The target is an SMI1/KNR4 family protein from Pseudomonas.

Target sequence: MSIFSRIKSFVRRGQEEQVAGYSIPELKSVFAEPLSRLPRSLTDYPQVVSLDDIGISAYYSAFLIGNEDVHKFSALVESNFRFKTEKLFNDLPVKRYSDIREYNHLIYFRSDGEFNATTMRMVTNSAEFLNIIQLEKLAVPPPWIAFEGYNPLWWGGNMQGAQGYYNDSYFSPFFTDLSGAEREIYYARYNAPNEWIKSLELMYDIE

Starting minibinder sequence: MKKLFDDLRKFSLLFSAFFNSEQVIELYDIFKEHLDNGDPFTDEDIDEIEKIFSEYYSAEIVFAIRKFLEILKEAR

Modelled complex:
């Protein structure tokens, strides 16, 4: 099937144009102030893109965290912003926050159950908060949790589908940024099987 | 090659702003398979893909798609 036929099939399934349950005009209204500056120092994860080119004066980030870390993210949001409103998007809550001065805003949408974990989708104009999330270094759950029963000998090369997307979007940029000490803590935290350690260190050319 | 995969990651992130995870994985697979086959994107390919999206999506999403395709065309 040609790329054009696959894309035609994709677009025919149609859906409302929304970012985390907010329409593009709604987001332009919430993020009305021009972006003041880029985040100072970004690691490769969580990745951040500007929505400025599509007329939304905000940054967007999506990241995968363990269910046990959801409360850490929520606490960081609530210590930096005040809750404003909540609504449903596809039967899941979308929460909006603003700082005390009403200049910085944050919208996030969590999707539970993806890769046996939680995906957070966040829109904010707060460069300070983006740096806070970077410094927190919330861990990406490893492949043996995300893909229970997956053969570690198959982890590598040119992965496709859900494994490829998970690796490219979340795991690889997180894991390859870890120091040797941080990596040992990560393995211990997630009870890394020896065969998985071997496969990961081979695939990402670790020492 | 490393730059190409970095660009694909950024685009997958941007897509996840507008599409659910099943849709993002599908688009990821479509574009990754095309790139893995070594098929370059021509200006005609980009115009055709842009036209296909424009029949269903707003100018903002179409602009995002076009910008991504231009990045992929230049990544070699």
């Amino acid at each position: 099937m040609s790329i054009f036929s696959r894309i035609k099939s994709f677009v025919r399934r149609g859906q409302e144009e929304q970012v985390a349950g907010y329409s593009i005009p709604e987001l332009k209204s919430v993020f009305a102030e021009p972006l003041s500056r880029l985040p100072r120092s970004l690691t490769d994860y969580p990745q951040v893109v500007s929505l400025d080119d599509i007329g939304i004066s905000a940054y967007y980030s999506a990241f995968l965290i363990g269910n046990e870390d959801v409360h850490k993210f929520s606490a960081l949001v609530e210590s930096n912003f005040r809750f404003k409103t909540e609504k449903l998007f596809n039967d899941l809550p979308v929460k909006r926050y603003s700082d005390i001065r009403e200049y910085n805003h944050l919208i996030y949408f969590r999707s539970d159950g993806e890769f046996n974990a939680t995906t957070m989708r966040m829109v904010t104009n707060s460069a300070e908060f983006l740096n806070i999330i970077q410094l927190e270094k919330l861990a990406v759950p490893p492949p043996w949790i995300a893909f229970e029963g997956y053969n570690p000998l198959w982890w590598g090369g040119n992965m496709q589908g859900a494994q490829g997307y998970y690796n490219d979007s979340y795991f690889s940029p997180f894991f390859t940024d870890l120091s040797g000490a941080e990596r040992e803590i990560y393995y211990a935290r997630y009870n890394a099987p020896n065969e998985w350690i071997k496969s990961l260190e081979l695939m990402y050319d670790i020492e | 090659m490393k730059k190409l995969f970095d660009d694909l990651r950024k685009f997958s992130l941007l897509f996840s702003a507008f599409f659910n995870s099943e849709q993002v994985i599908e688009l990821y697979d479509i574009f990754k398979e095309h790139l893995d086959n070594g098929d370059p994107f021509t200006d005609e390919d980009i115009d055709e893909i842009e036209k296909i999206f424009s029949e269903y999506y707003s100018a903002e999403i179409v602009f995002a798609i076009r910008k991504f395709l231009e990045i992929l065309k230049e990544a070699r």

All structures and binding outcomes here are computed predictions, not measurements.

## Step 1

Problem: Would you keep or drop a binder with Ala17 to Leu, Tyr28 to Ser and Lys32 to Glu?

Solution: Predicted binding hardly shifts, so the starting design stays. Leu17, in the binder's first helix, keeps target Val19 and Tyr60 and adds Leu51. In the second helix, Ser28 and Glu32 give up a hydrogen bond and a salt bridge to target Asp168. Either these are dispensable or leucine compensates.

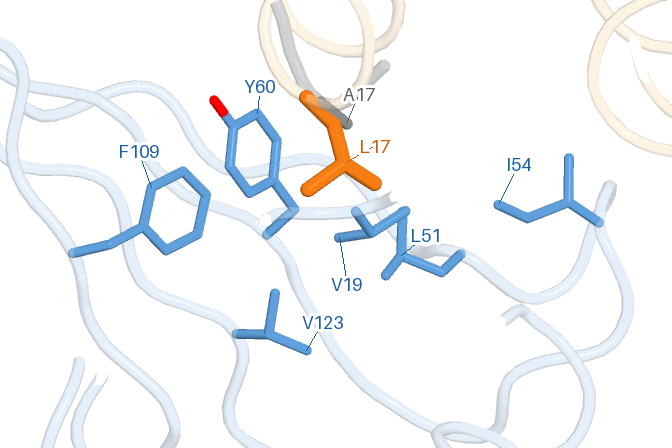
Ala17 to Leu near target Val19, Leu51 and Tyr60, with the old side chain gray, the new one orange and target residues blue. In every panel, a dashed line is a polar contact in that particular model; a bond that most other predictions lack is treated as absent in the text.

## Step 2

Problem: How should Leu13 to Trp with Leu27 to Trp rank against the best design so far?

Solution: Far below it in predicted binding. Leu13 nestles among target Gln47, Val48, Val49, Tyr60, Ser61 and Ala62. Tryptophan retains Gln47 and Ala62 but shifts toward Ser169 and Tyr170, suggesting it is too bulky for the pocket. Trp27 still meets target Phe10, though it may share the blame.

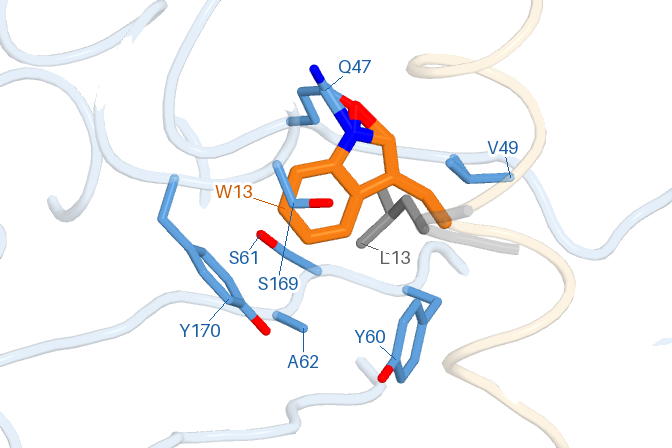
Leu13 to Trp among target Gln47, Val49, Tyr60, Ala62 and Tyr170.

## Step 3

Problem: Are Asn20 to Thr and Glu48 to Phe together positive, negative or null for affinity?

Solution: Null, by prediction. Binder loop position 20 only grazes the target with either residue. Phe48, in the third helix, keeps target Phe4 and adds Lys8, without evident benefit.

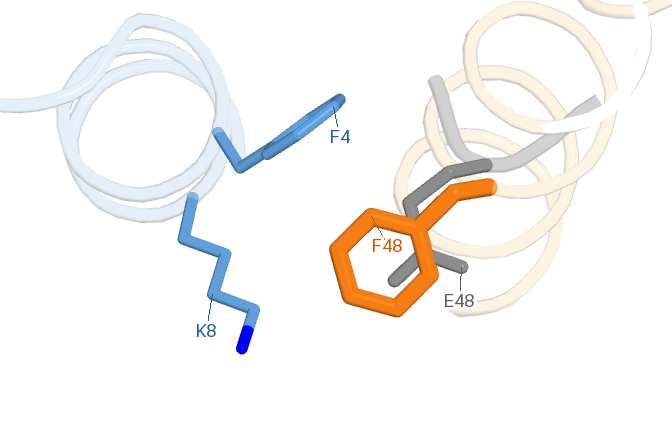
Glu48 to Phe beside target Phe4 and Lys8.

## Step 4

Problem: Is binding diminished by Phe19 to Tyr with Phe53 to Tyr?

Solution: No, predicted binding is about the same. Binder position 19 still touches target Phe10, and position 53 still touches target Ile7 and Val11. The added hydroxyls find no hydrogen-bond partner on the target.

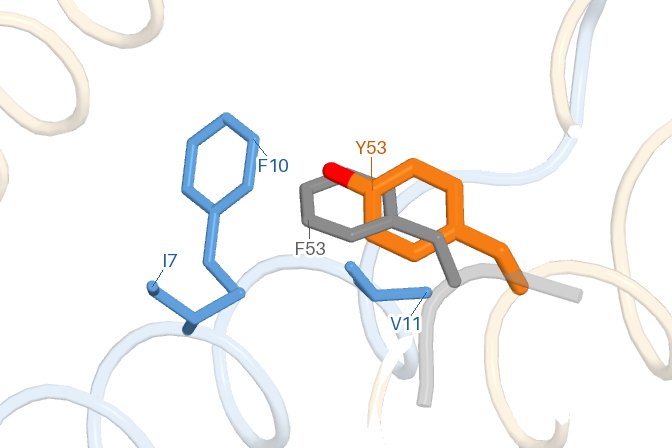
Phe53 to Tyr beside target Ile7, Phe10 and Val11.

## Step 5

Problem: What are Leu14 to His and Phe18 to Leu likely to do to binding?

Solution: They are predicted to diminish it. Both lie in the first helix. His14 gains a hydrogen bond to the backbone of target Ser50, but Leu18 loses the ring's hold on target Val19 and Ile54. That lost hydrophobic packing plausibly outweighs the gain.

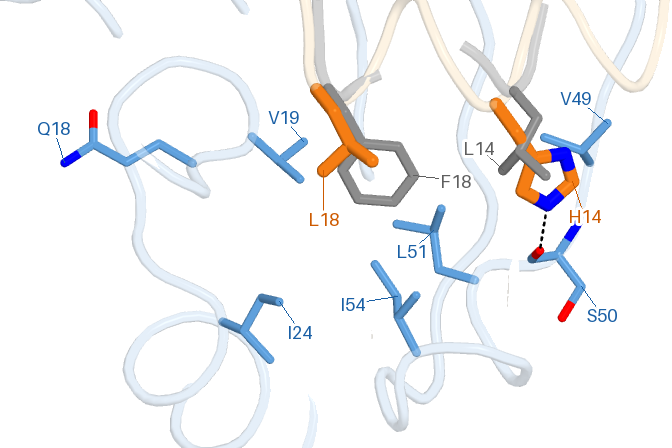
Phe18 to Leu and Leu14 to His near target Val19, Ser50 and Ile54.

## Step 6

Problem: Do Ala17 to Asn, Gln23 to Glu and Ser58 to Asp weaken the interaction?

Solution: Yes, severely, in the prediction. No reliable bound arrangement emerges, so only the old contacts offer clues. Asn17 would bring a polar group against target Val19 and Tyr60, while Asp58 would replace a hydrogen bond to target Glu17 with possible repulsion. Glu23 adds charge beside target Phe10.

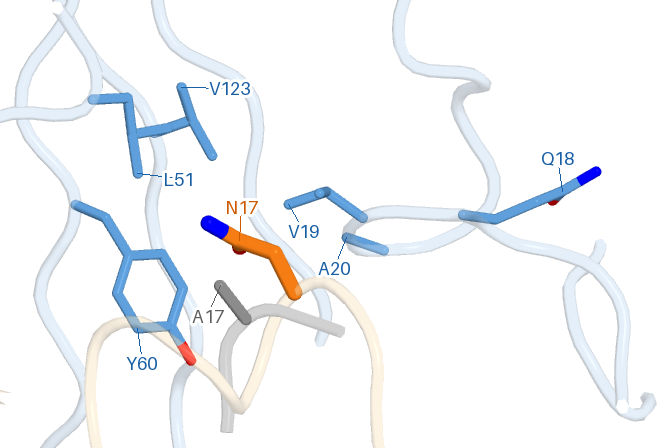
Ala17 to Asn, laid onto the earlier design's pose, near target Val19, Leu51 and Tyr60.

## Step 7

Problem: Would you keep or drop Ala17 to Lys, Ile25 to Lys and Asp45 to Asn?

Solution: Drop them; predicted binding suffers greatly, and the complex cannot be modelled with confidence. Lysine may be costly to bury, both at binder position 17 and where Ile25 lay against target Gly161, Ala162 and Tyr165. Asn45, replacing a contact with target Phe4, is a milder change.

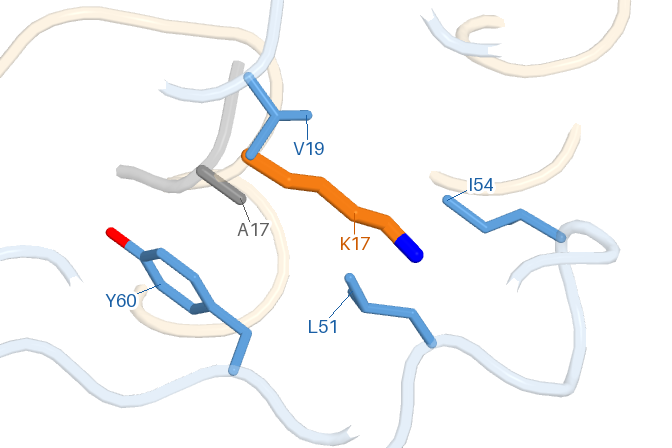
Ala17 to Lys, laid onto the earlier design's pose, near target Val19, Leu51 and Tyr60.

## Step 8

Problem: Where does Ala17 to Leu with Glu33 to Leu rank against the best design so far?

Solution: Level with it in predicted binding. Leu17 again reaches target Leu51, while Leu33 forfeits a salt bridge to target Arg6. With steps 1, 6 and 7, this suggests that binder position 17 tolerates extra bulk if it is nonpolar.

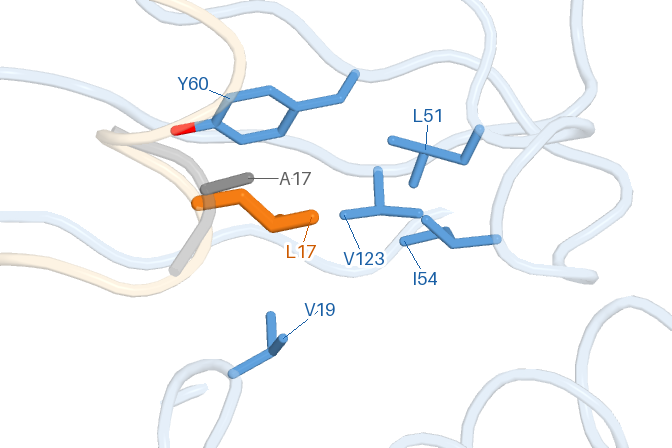
Ala17 to Leu near target Val19, Leu51, Ile54 and Tyr60.

## Step 9

Problem: Rate His34 to Tyr with Tyr56 to Glu for affinity.

Solution: Null, as modelled. Tyr34 preserves the contact with target Ile3. Glu56, in the third helix, keeps target Val11 but loses Arg12, forming no salt bridge despite their opposite charges.

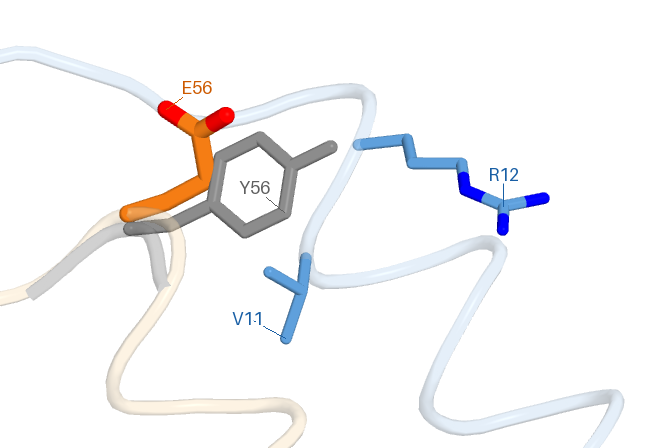
Tyr56 to Glu near target Val11 and Arg12.

## Step 10

Problem: Is binding diminished by Ser21 to Thr with Gln23 to Arg?

Solution: No, predicted binding is enhanced, and this becomes the best design so far. At the start of the second helix, Thr21 keeps serine's hydrogen bonds to target Glu114 and Arg121, and its extra methyl accompanies new packing against Glu114 and Phe115. Arg23 still touches target Phe10 and adds hydrogen bonds to the backbone of Phe10 and Gly14, despite the like charge of nearby Arg13. Either mutation could supply the gain.

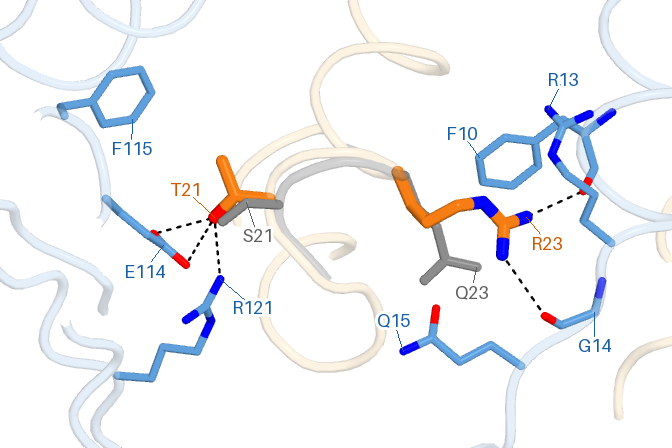
Gln23 to Arg and Ser21 to Thr with target Phe10, Gly14, Glu114, Phe115 and Arg121.

## Step 11

Problem: What are Tyr28 to Val and Ile30 to Gln likely to do?

Solution: Little, by prediction. Val28 loses target Tyr165 and Asp168, and Gln30 keeps target Arg6 but releases Ile3. As in step 1, the binder's Tyr28 looks less essential than its contacts imply.

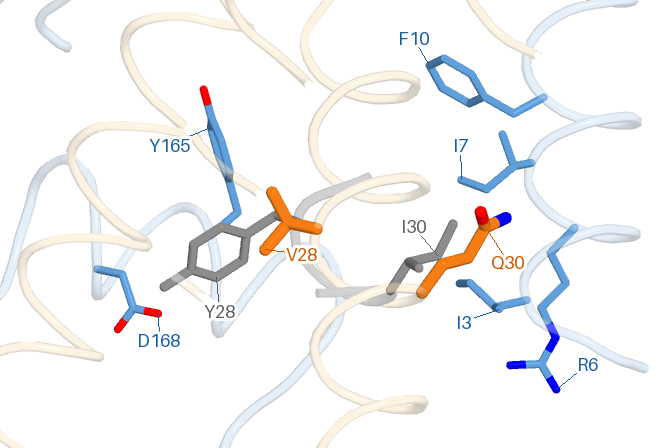
Ile30 to Gln and Tyr28 to Val near target Ile3, Arg6, Tyr165 and Asp168.

## Step 12

Problem: Do Tyr56 to Arg and Ile61 to Val weaken the interaction?

Solution: No, the modelled interaction is essentially unaffected. Arg56 keeps target Val11 and Arg12 and hydrogen-bonds to the latter's backbone. The shorter Val61, in the fourth helix, keeps target Glu17 but loses Ile24. Binder position 56 appears to accept either charge.

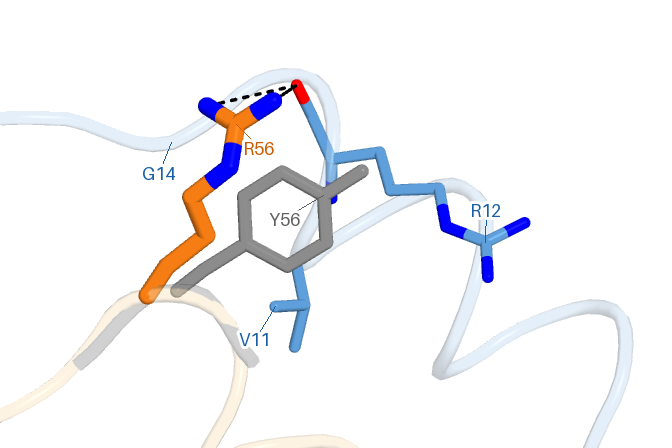
Tyr56 to Arg beside target Val11, Arg12 and Gly14.

## Step 13

Problem: Would you keep or drop Leu27 to Asn, Tyr28 to Phe and Tyr57 to Arg?

Solution: Drop them; predicted binding suffers. Asn27 offers target Phe10 a more polar partner, and Phe28 cannot hydrogen-bond to target Asp168. Arg57, in a binder loop, trades contact with target Val11 for a hydrogen bond to the Gln15 backbone. Since Tyr28 was replaceable earlier, positions 27 and 57 are likelier causes.

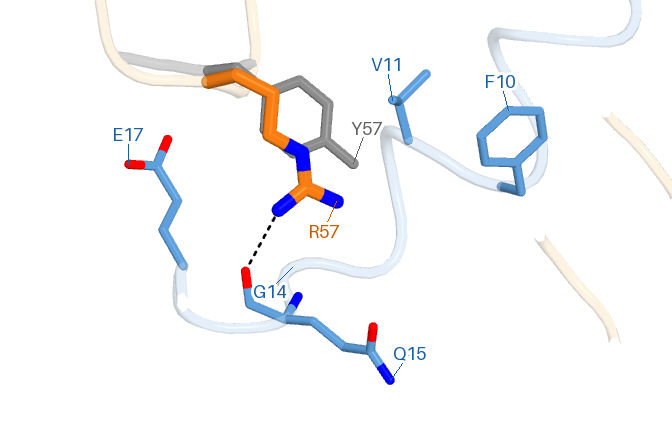
Tyr57 to Arg near target Val11, Gln15 and Glu17.

## Step 14

Problem: How should Ser12 to Val, Phe19 to Leu and Phe63 to His rank against the best design so far?

Solution: Above it in predicted binding, so all three are carried forward. Val12 rests against target Tyr165, which serine only brushed, and a nonpolar side chain should suit that ring. Leu19 keeps target Phe10 but releases Gln15, which now hydrogen-bonds with binder Tyr57. His63 retains target Asp53. No mutation can be credited alone.

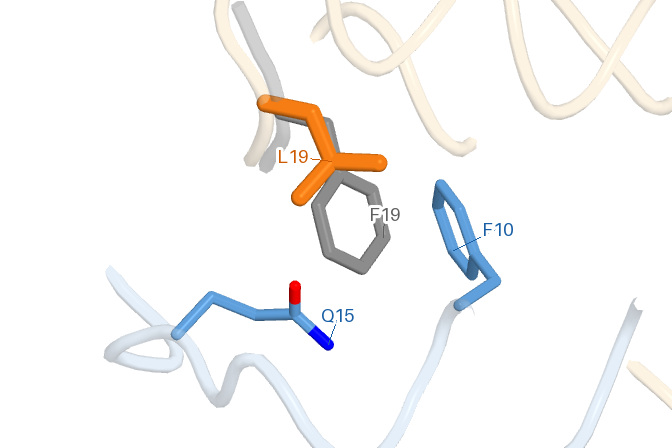
Phe19 to Leu near target Phe10 and Gln15.

## Step 15

Problem: Rate Ser16 to Leu, Arg23 to Asp and His34 to Gln for affinity.

Solution: Strongly negative, as computed. Leu16 keeps its backbone hydrogen bonds but loses serine's side-chain bond to target Tyr60, and may crowd Arg121. Asp23 gains a salt bridge with target Arg13 but surrenders the bonds to the Phe10 and Gly14 backbone. Gln34 still touches target Ile3, so the other two mutations look more responsible.

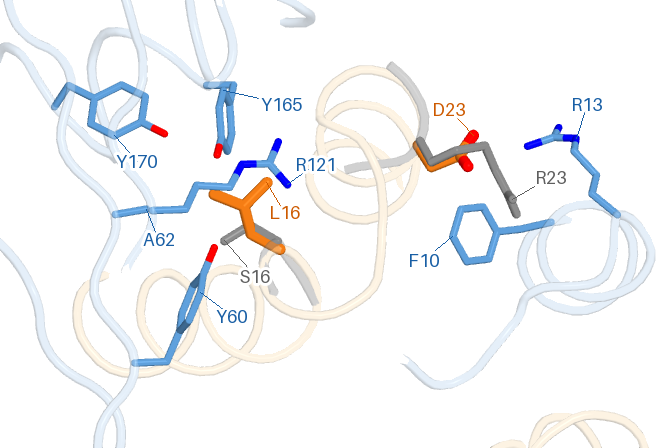
Ser16 to Leu and Arg23 to Asp near target Phe10, Arg13, Tyr60 and Arg121.

## Step 16

Problem: Is binding diminished by Tyr28 to Leu with Tyr57 to Ser?

Solution: Yes, predicted binding is diminished. Leu28 loses hydrogen bonds to target Gly164 and Asp168, while Ser57 is too short to retain target Gln15 and Glu17. Smaller residues were tolerated at binder position 28, which points toward the loss of Tyr57.

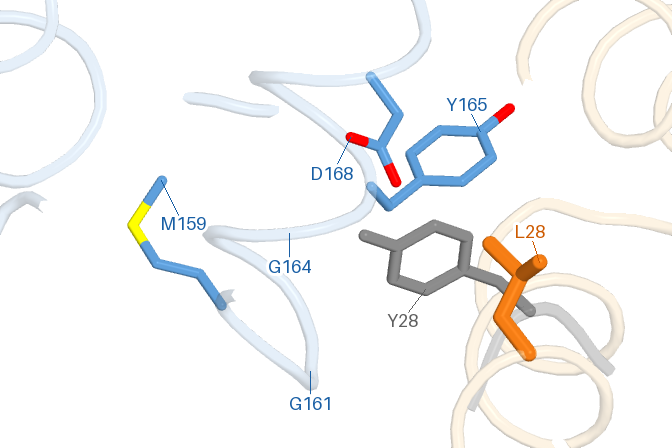
Tyr28 to Leu near target Gly164, Tyr165 and Asp168.

## Step 17

Problem: What are His34 to Phe, Tyr57 to His and His63 to Tyr likely to do?

Solution: They are expected to reduce binding. Phe34 keeps target Ile3, Tyr63 keeps target Asp53, and His57 hydrogen-bonds to target Gln15 and Glu17. These contacts do not explain the decline, although every variant lacking binder Tyr57 has fared worse.

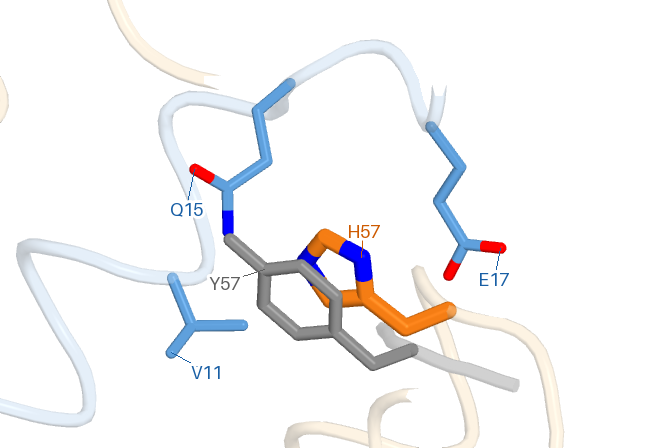
Tyr57 to His near target Val11, Gln15 and Glu17.

## Step 18

Problem: Do Leu19 to Met and Glu33 to Asp weaken the interaction?

Solution: No, predicted binding barely moves. Met19 touches target Phe10 and Gln15, while binder Tyr57 loses its hydrogen bond to Gln15. Asp33 keeps the salt bridge to target Arg6 and adds a hydrogen bond to Gln160. These exchanges may simply balance.

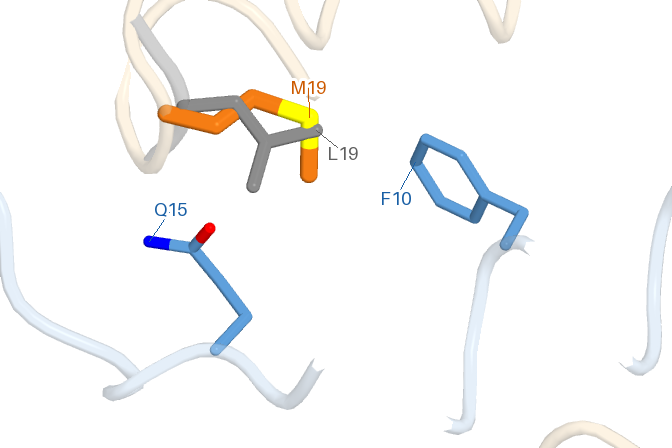
Leu19 to Met beside target Phe10 and Gln15.

## What the predictions favor

The best design overall comes from step 14 and carries Ser12 to Val, Phe19 to Leu, Ser21 to Thr, Gln23 to Arg and Phe63 to His. Its interface is modelled confidently, with predicted binding far better than at the start.

Final sequence: MKKLFDDLRKFVLLFSAFLNTERVIELYDIFKEHLDNGDPFTDEDIDEIEKIFSEYYSAEIVHAIRKFLEILKEAR

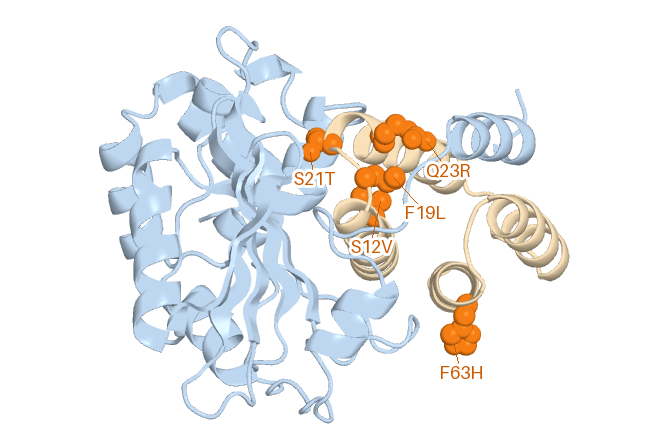
The final complex, with the target pale blue, the binder pale orange and side chains that differ from the start as orange spheres.

Because mutations came in groups, preferences at individual positions are inferences. The predictions favor well-fitted nonpolar side chains on the binder: Val12 and Ile25 against target Tyr165, Leu13 in the pocket by target Val49 and Tyr60, alanine or leucine at 17, Phe18 over target Val19 and Ile54, and Leu27 against target Phe10.

Among polar contacts, they favor small hydroxyl-bearing residues, with Ser16 at target Tyr60 and Thr21 at target Glu114 and Arg121. They also favor long Arg23 reaching the target backbone, and Tyr57 beside target Gln15 and Glu17. Binder positions 28, 33, 48 and 56 look more forgiving.

The predictions argue against tryptophan at binder position 13, bulk at 16, polar or charged residues at 17 and 25, acids at 23, and replacing Phe18 or Tyr57.